Interviewer: Which surface does this minibinder cover on translation initiation factor IF-3?

Designer: Mainly a loop near the target's N terminus, a neighbouring acidic patch and one face of a helix bearing aromatic and charged side chains. All structures and outcomes here are computed predictions, not measurements.

Interviewer: The target sequence is: MPVIEKKRTRDLPQINERIRFPKIRVIDTDGSQLGILTPQEALQLAEEKELDLVLLSDKADPPVCRIMDYGKYKFEQEKKAREARKKQHTADVKEVKMRYKIEEHDYNVRVKQAERFLKDGDKVKATVMFRGREIQHSDLAEDLLKRMATDLEPFGEVQQAPKKEGRNMMMLISPKK

The starting binder, our first parent sequence, is: GPSPQDILGGLILLFLVELRRERLRATSDPEKARQYRENIATYFQVLRQMFTEDEIRELAKRV

Predicted complex (target, then binder):
């Protein structure tokens, strides 16, 4: 039955052993082309270097793959994206979700994450989720969001005060300049 | 919410965490063990820069 579960994860990334094309065009770490290889040949080259074989394009014929340290690549990509956002004043909205009964430790984790997002120049949407008749506890959820706003005051400013939205209560915090 | 590209990148990082954990369990070479632990730490550093803890948990269910 493993085949059925693999169908449920159809969007899993094609990397290393998961690359299953008959032939691929392979780009080495330095950008030079190694030519057209089988995935097995390319994977062996990547493994000898303790690197990863990564699918870049499945729409090319043959598909294009690159041998790289994916962790390093992604770290630099994220760093560049964050620097570009600051220069262009482009901000994402990051969502932090919790229940009104959130335990103290889990609350502190979410505050730390929100702080990090605000320091990066992103807005934070803080959401308290309700189930069934829990909506009658909206006063407690509002108090929780107000506490979070106070805890984040050094890093952000409330743009949207706590309000009910569907089966949730939400607040929006913008980063301070 | 996270873009499709961010989601793909996150799934790749989580898959690599599992691959490096598997290699860490299999190796007796202390230099390789150190390297694999360092790789895993780097992958989580990037994940936490891209996603909330809840988002990482949800992505991990798909790997």
């Amino acid at each position: 039955m493993p085949v059925i579960e693999k169908k449920r994860t159809r969007d899993l990334p094609q990397i290393n052993e998961r690359i299953r094309f008959p032939k691929i065009r392979v780009i080495d770490t330095d950008g030079s082309q190694l030519g057209i290889l089988t995935p097995q040949e390319a994977l062996q080259l990547a493994e000898e270097k303790e690197l990863d074989l990564v699918l870049l394009s499945d729409k090319a014929d043959p598909p294009v793959c690159r041998i790289m340290d994916y962790g390093k690549y992604k770290f630099e990509q994220e760093k560049k994206a964050r620097e570009a956002r600051k220069k262009q004043h482009t901000a994402d909205v990051k969502e932090v979700k919790m229940r009104y009964k959130i335990e103290e430790h889990d609350y502190n984790v979410r505050v730390k994450q929100a702080e990090r997002f605000l320091k990066d120049g992103d807005k934070v949407k803080a959401t308290v989720m309700f189930r069934g008749r829990e909506i009658q506890h909206s006063d407690l959820a509002e108090d929780l969001l107000k506490r979070m706003a106070t805890d984040l005051e050094p890093f952000g400013e409330v743009q949207q005060a706590p309000k009910k939205e569907g089966r949730n209560m939400m607040m929006l915090i913008s980063p301070k300049k | 919410g996270p873009s499709p590209q961010d989601i793909l990148g996150g799934l790749i990082l989580l898959f690599l965490v599992e691959l490096r954990r598997e290699r860490l369990r299999a190796t007796s070479d202390p230099e390789k063990a150190r390297q694999y632990r360092e790789n895993i730490a780097t992958y989580f550093q990037v994940l936490r820069q891209m996603f909330t803890e809840d988002e990482i948990r949800e992505l991990a269910k798909r790997v």

Binder M50 rests against target K74 and E78. Which way, if any, would M to Y at position 50 move binding?

Designer: Sharply downward, in the prediction. The mutant has no reliable placement on the target, perhaps because a rigid ring cannot fit where flexible methionine does.

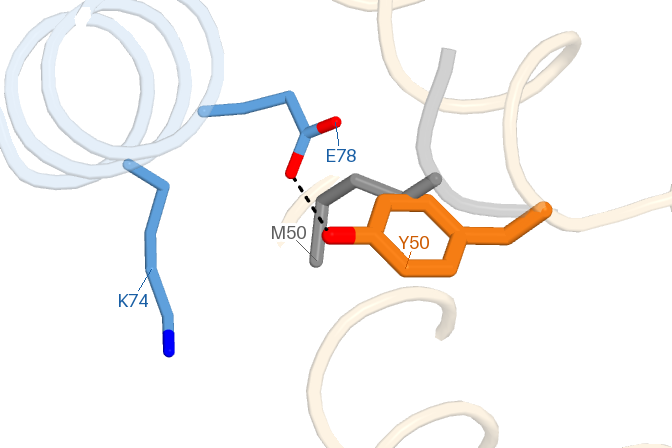
M to Y at position 50 beside target K74 and E78, with the old side chain gray, the new one orange and target residues blue. Dashes in these pictures mark polar contacts in a single prediction; the discussion ignores those that don't recur across predictions.

Interviewer: Binder R23 forms a salt bridge with target E50. Does R to K at position 23 reduce affinity?

Designer: No, predicted affinity increases, and this becomes the parent sequence. Lysine keeps the bridge, and binder Q45 now meets target F75, so a small adjustment in fit may be responsible.

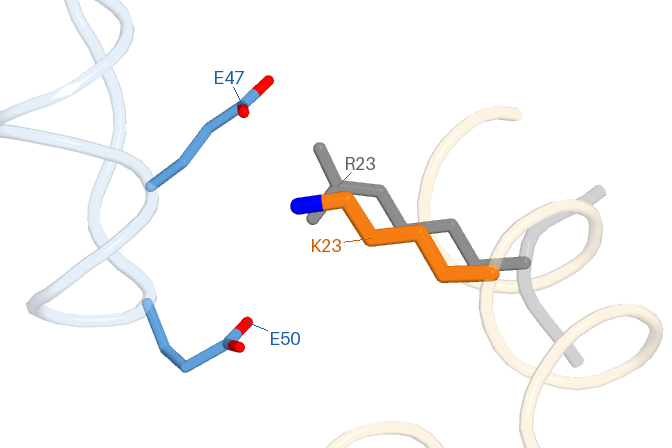
R to K at position 23, near target E47 and E50.

Interviewer: Binder L13 lies against target Y70 and K74. Could L to I at position 13 boost binding?

Designer: No, predicted binding falls steeply, with no convincing pose. Isoleucine branches closer to the backbone, which may spoil the fit of the binder's first helix.

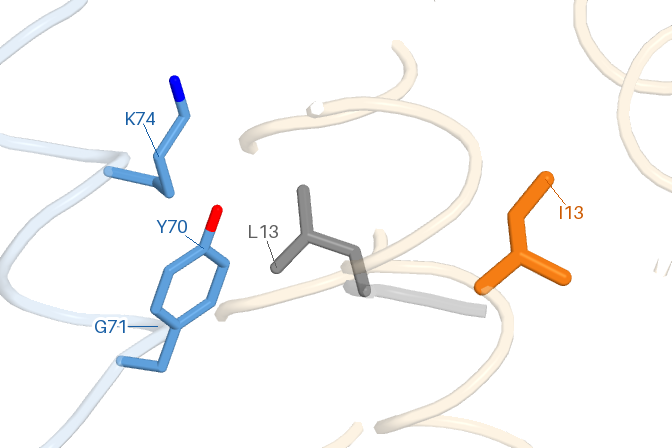
L to I at position 13, overlaid on the parent's pose by target Y70, G71 and K74.

Interviewer: Binder K32 grazes target E50, and binder T52 contacts target F117. Do K to F at position 32 and T to D at position 52 together help, hurt or change nothing?

Designer: They hurt predicted binding. The phenylalanine settles against target E50, while the aspartate has no lasting contact. Either a ring beside an acid or the lost packing could be costly.

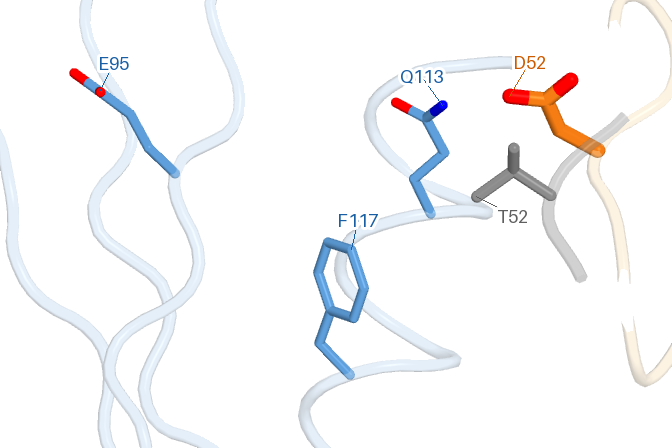
T to D at position 52, with target E95, Q113 and F117.

Interviewer: Binder G9 just reaches target Y70. Would G to E at position 9 improve on the parent sequence?

Designer: No, it is a large predicted setback. Glutamate pairs with target K74 but approaches the like charge of E78, and binder L16 loses target D52. Repulsion and disturbed packing may outweigh the bridge in this sequence.

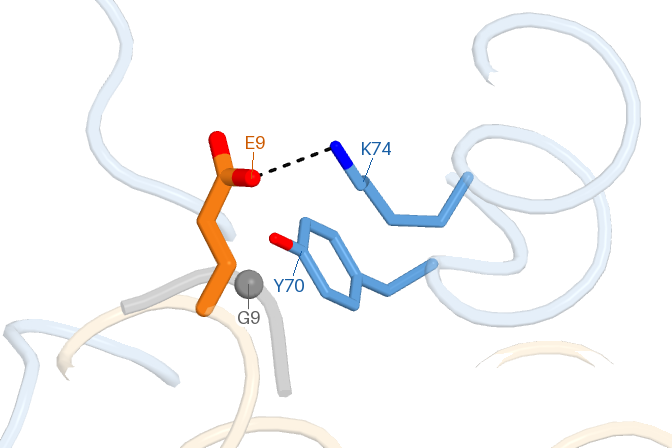
G to E at position 9, beside target Y70 and K74.

Interviewer: Binder L16 nestles among target I15, D52 and Y70. Is L to M at position 16 an improvement?

Designer: No, a severe predicted regression, without a dependable pose. This site probably needs leucine's branched shape as well as its hydrophobicity.

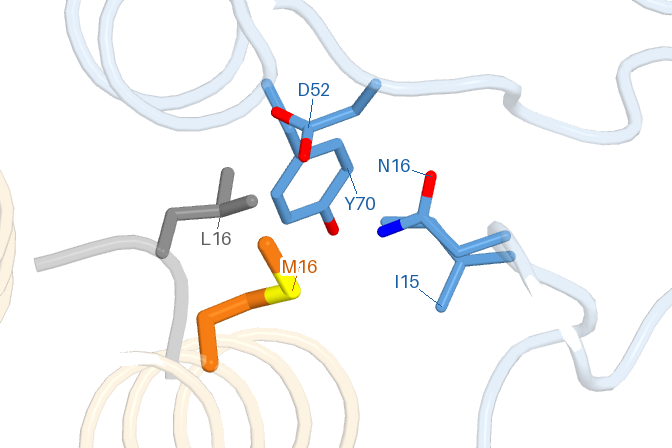
L to M at position 16, among target I15, N16, D52 and Y70.

Interviewer: Binder L19 brushes target N16. Where would L to D at position 19 move binding?

Designer: Upward, as modelled, so it is carried forward. The contacts don't explain why: aspartate sits near negatively charged target E17, and binder K23 loses its bridge to target E50.

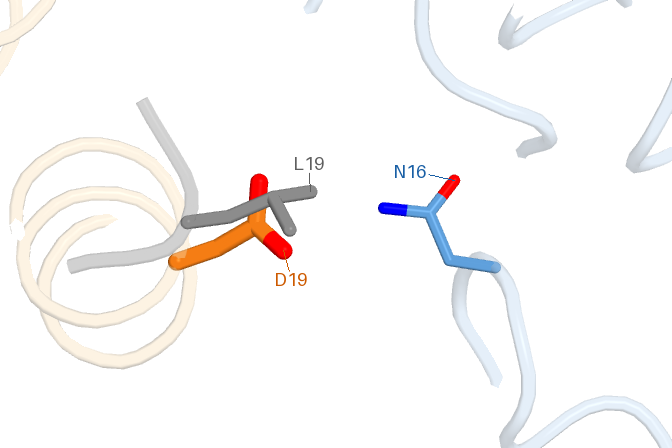
L to D at position 19, beside target N16.

Interviewer: Binder L8 leans on target P13, while binder Q49 skims target F75, E78 and R82. Do L to Y at position 8 and Q to M at position 49 reduce affinity?

Designer: No, predicted affinity rises, and both join the parent sequence. Tyrosine keeps target P13 and hydrogen bonds to the backbone of Q14, while methionine packs against target F75 and E78. Either substitution could supply the gain.

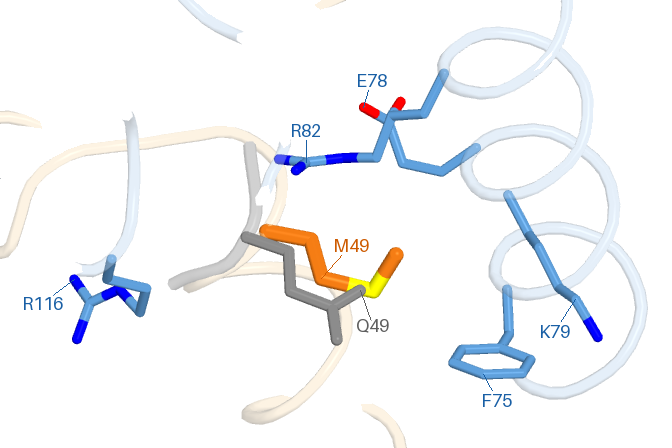
Q to M at position 49, with target F75, E78, K79 and R82.

Interviewer: Binder I12 contacts target P13 and Y70, and binder V63 grazes target K7. Could I to F at position 12 with V to Q at position 63 boost binding?

Designer: No, predicted binding drops greatly. The ring meets target I15 and Y70 but leaves P13, glutamine finds no stable partner, and binder L16 loses target D52. I suspect crowding at position 12, though the pair doesn't isolate it.

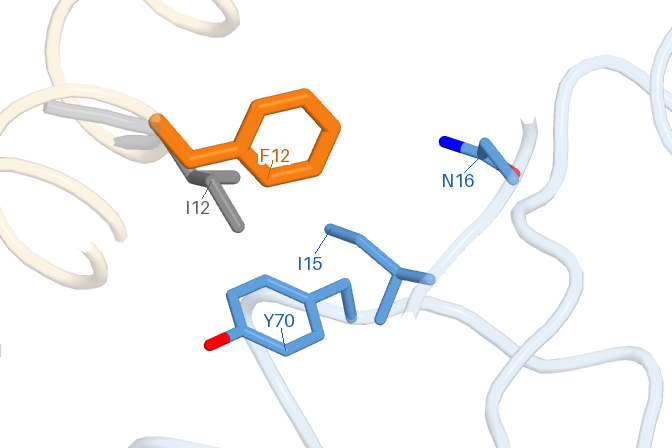
I to F at position 12, with target I15, N16 and Y70.

Interviewer: Binder R48 lightly touches target R116. How would you rate R to K at position 48?

Designer: Neutral in the prediction, so arginine stays. Lysine makes no persistent contact, suggesting the original touch matters little.

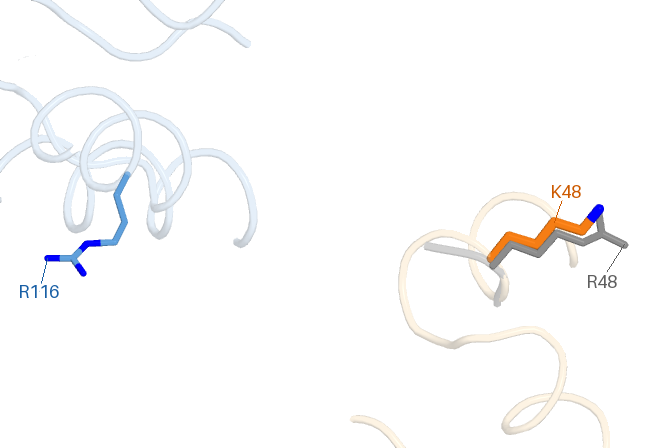
R to K at position 48, near target R116.

Interviewer: Binder I12 still sits against target P13 and Y70. Would I to Y at position 12 give a better design?

Designer: No, a major predicted setback. Tyrosine keeps both and adds target I15, but the pose shifts, separating binder L11 from target P13 and binder L16 from target D52. Both aromatic replacements seem too bulky here.

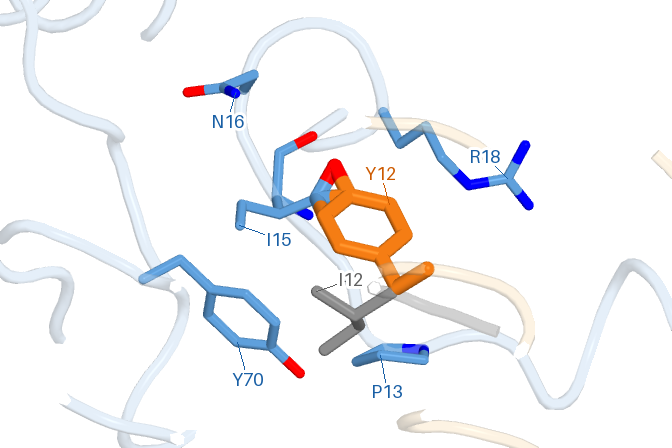
I to Y at position 12, with target P13, I15 and Y70.

Interviewer: Binder F15 rests on target I15 and R18. Does F to L at position 15 improve binding?

Designer: Yes, a predicted improvement, and the new parent sequence. Leucine keeps those contacts and adds target L12, although binder Y36 loses a hydrogen bond to target E50. The smaller side chain may fit the loop more closely.

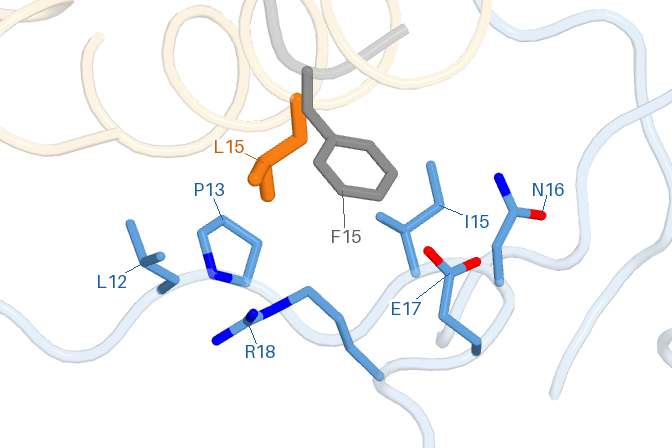
F to L at position 15, with target L12, I15 and R18.

Interviewer: Binder G9 now brushes target Y70 and K74. Which way would G to E at position 9 move binding in this parent sequence?

Designer: Predicted binding stays put, and glycine remains. Glutamate packs against target K74 and bridges to it, without the earlier close approach to E78. The substitution's cost apparently depends on the surrounding sequence.

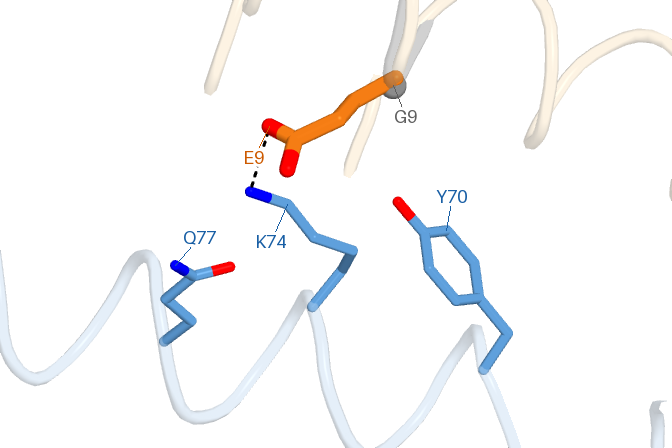
G to E at position 9, with target Y70, K74 and Q77.

Interviewer: Binder M50 contacts target K74 and E78, and binder V63 skims target L12. Do M to H at position 50 and V to N at position 63 reduce affinity?

Designer: Yes, predicted affinity falls sharply. Histidine packs and hydrogen bonds with target E78 but loses K74, and asparagine holds no contact. The pose shifts, bringing binder Y36 onto target E50. Given the earlier tyrosine mutant at position 50, losing methionine is the likelier cause.

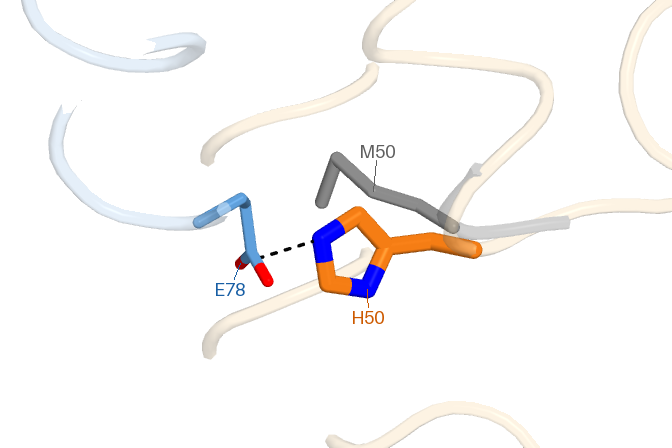
M to H at position 50, beside target E78.

Interviewer: Binder R20 makes a salt bridge to target D52. Could R to E at position 20 strengthen binding?

Designer: No, binding is expected to weaken greatly. Glutamate has no steady partner, and the binder adopts a different pose. Reversing the charge probably turns an anchoring attraction into repulsion.

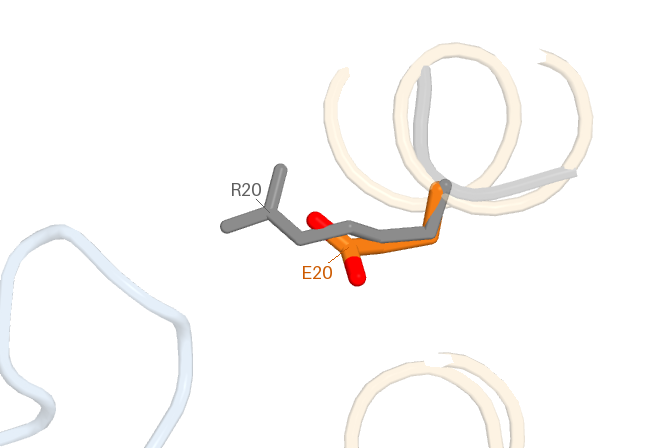
R to E at position 20, with no target residue close enough to draw.

Interviewer: Binder D6 lies near the like charge of target E78. Is D to E at position 6 helpful, harmful or neutral?

Designer: Neutral, as computed, so it is not kept. Glutamate has no regular contact, suggesting that this repulsion costs little.

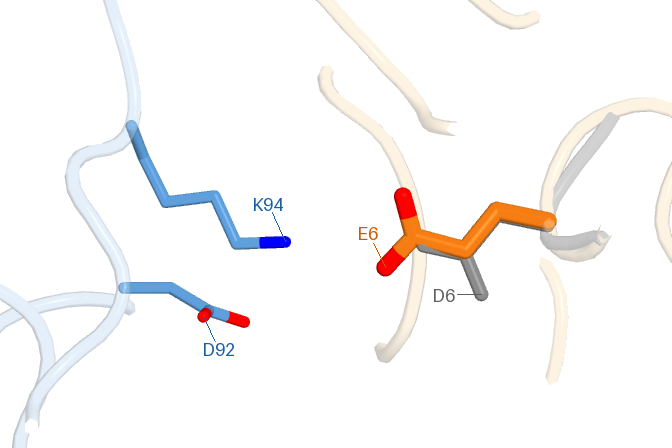
D to E at position 6, with target D92 and K94.

Interviewer: Binder Y8 lies on target P13. Would Y to V at position 8 improve the design?

Designer: No, it is a predicted lateral change, and tyrosine stays. Valine also covers target P13, so the ring seems dispensable. That hints, without proof, that binder M49 drives the earlier paired gain.

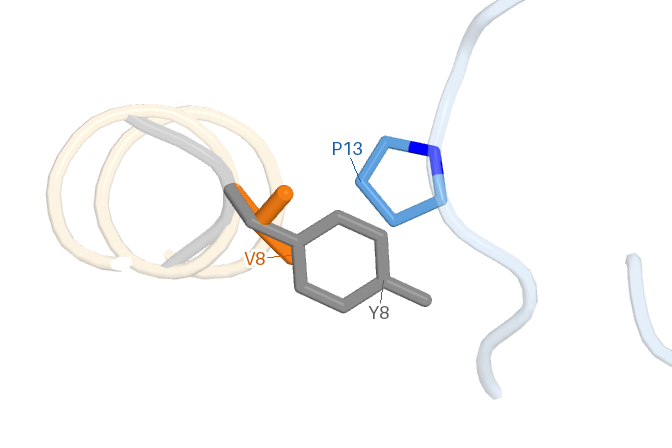
Y to V at position 8, beside target P13.

Interviewer: Binder R62 grazes target L12. Does R to E at position 62 improve binding?

Designer: No, predicted binding is neither better nor worse, so arginine remains. Glutamate rests against target R10, apparently trading one minor contact for another.

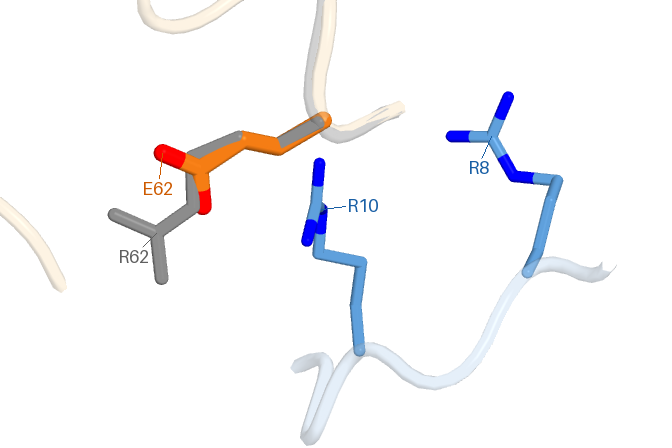
R to E at position 62, with target R8 and R10.

Interviewer: Binder K61 has no consistent target contact. In what direction would K to E at position 61 move binding?

Designer: Neither way, by prediction, and lysine stays. Glutamate is equally unengaged, which probably explains why this charge reversal is tolerated.

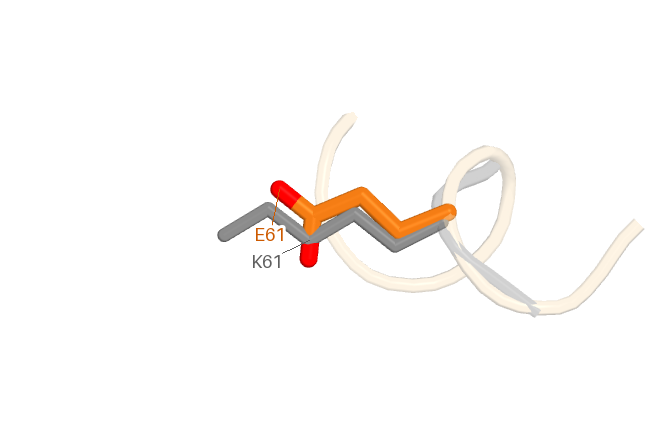
K to E at position 61, with no target residue close enough to draw.

Interviewer: Which design comes out best overall?

Designer: The one combining L to Y at position 8, F to L at 15, L to D at 19, R to K at 23 and Q to M at 49. Its predicted binding is far better than the starting binder's, with a confidently modelled interface.

Its sequence is: GPSPQDIYGGLILLLLVEDRREKLRATSDPEKARQYRENIATYFQVLRMMFTEDEIRELAKRV

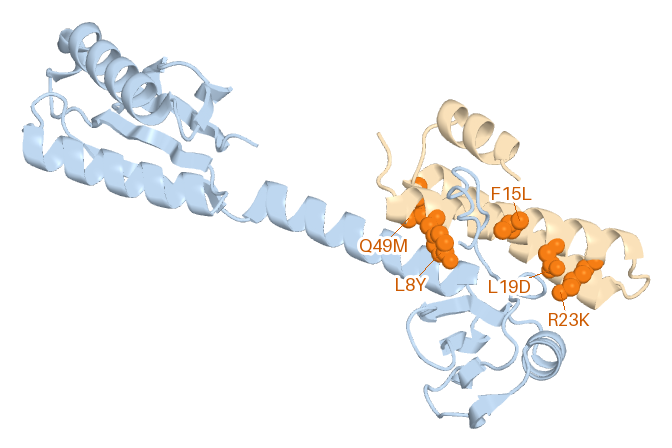
The final complex, with the target pale blue, the binder pale orange and side chains that differ from the start as orange spheres.

Interviewer: What does this target want from a binder?

Designer: The predictions favor closely fitted aliphatic side chains on the binder's first helix: I12, L13, L15 and L16, covering the target's L12 to R18 loop and Y70. Binder R20 supplies a positive charge for target D52, and position 8 accepts tyrosine or valine against target P13. On the second helix, they favor binder V46 and the flexible M49 and M50 across target K74, F75 and E78.

They argue against aromatic rings at binder positions 12 and 50, an acid at 20, and even the conservative choices of isoleucine at 13 or methionine at 16. Glycine is the safer choice at 9, while peripheral positions 61 and 62 tolerate either charge.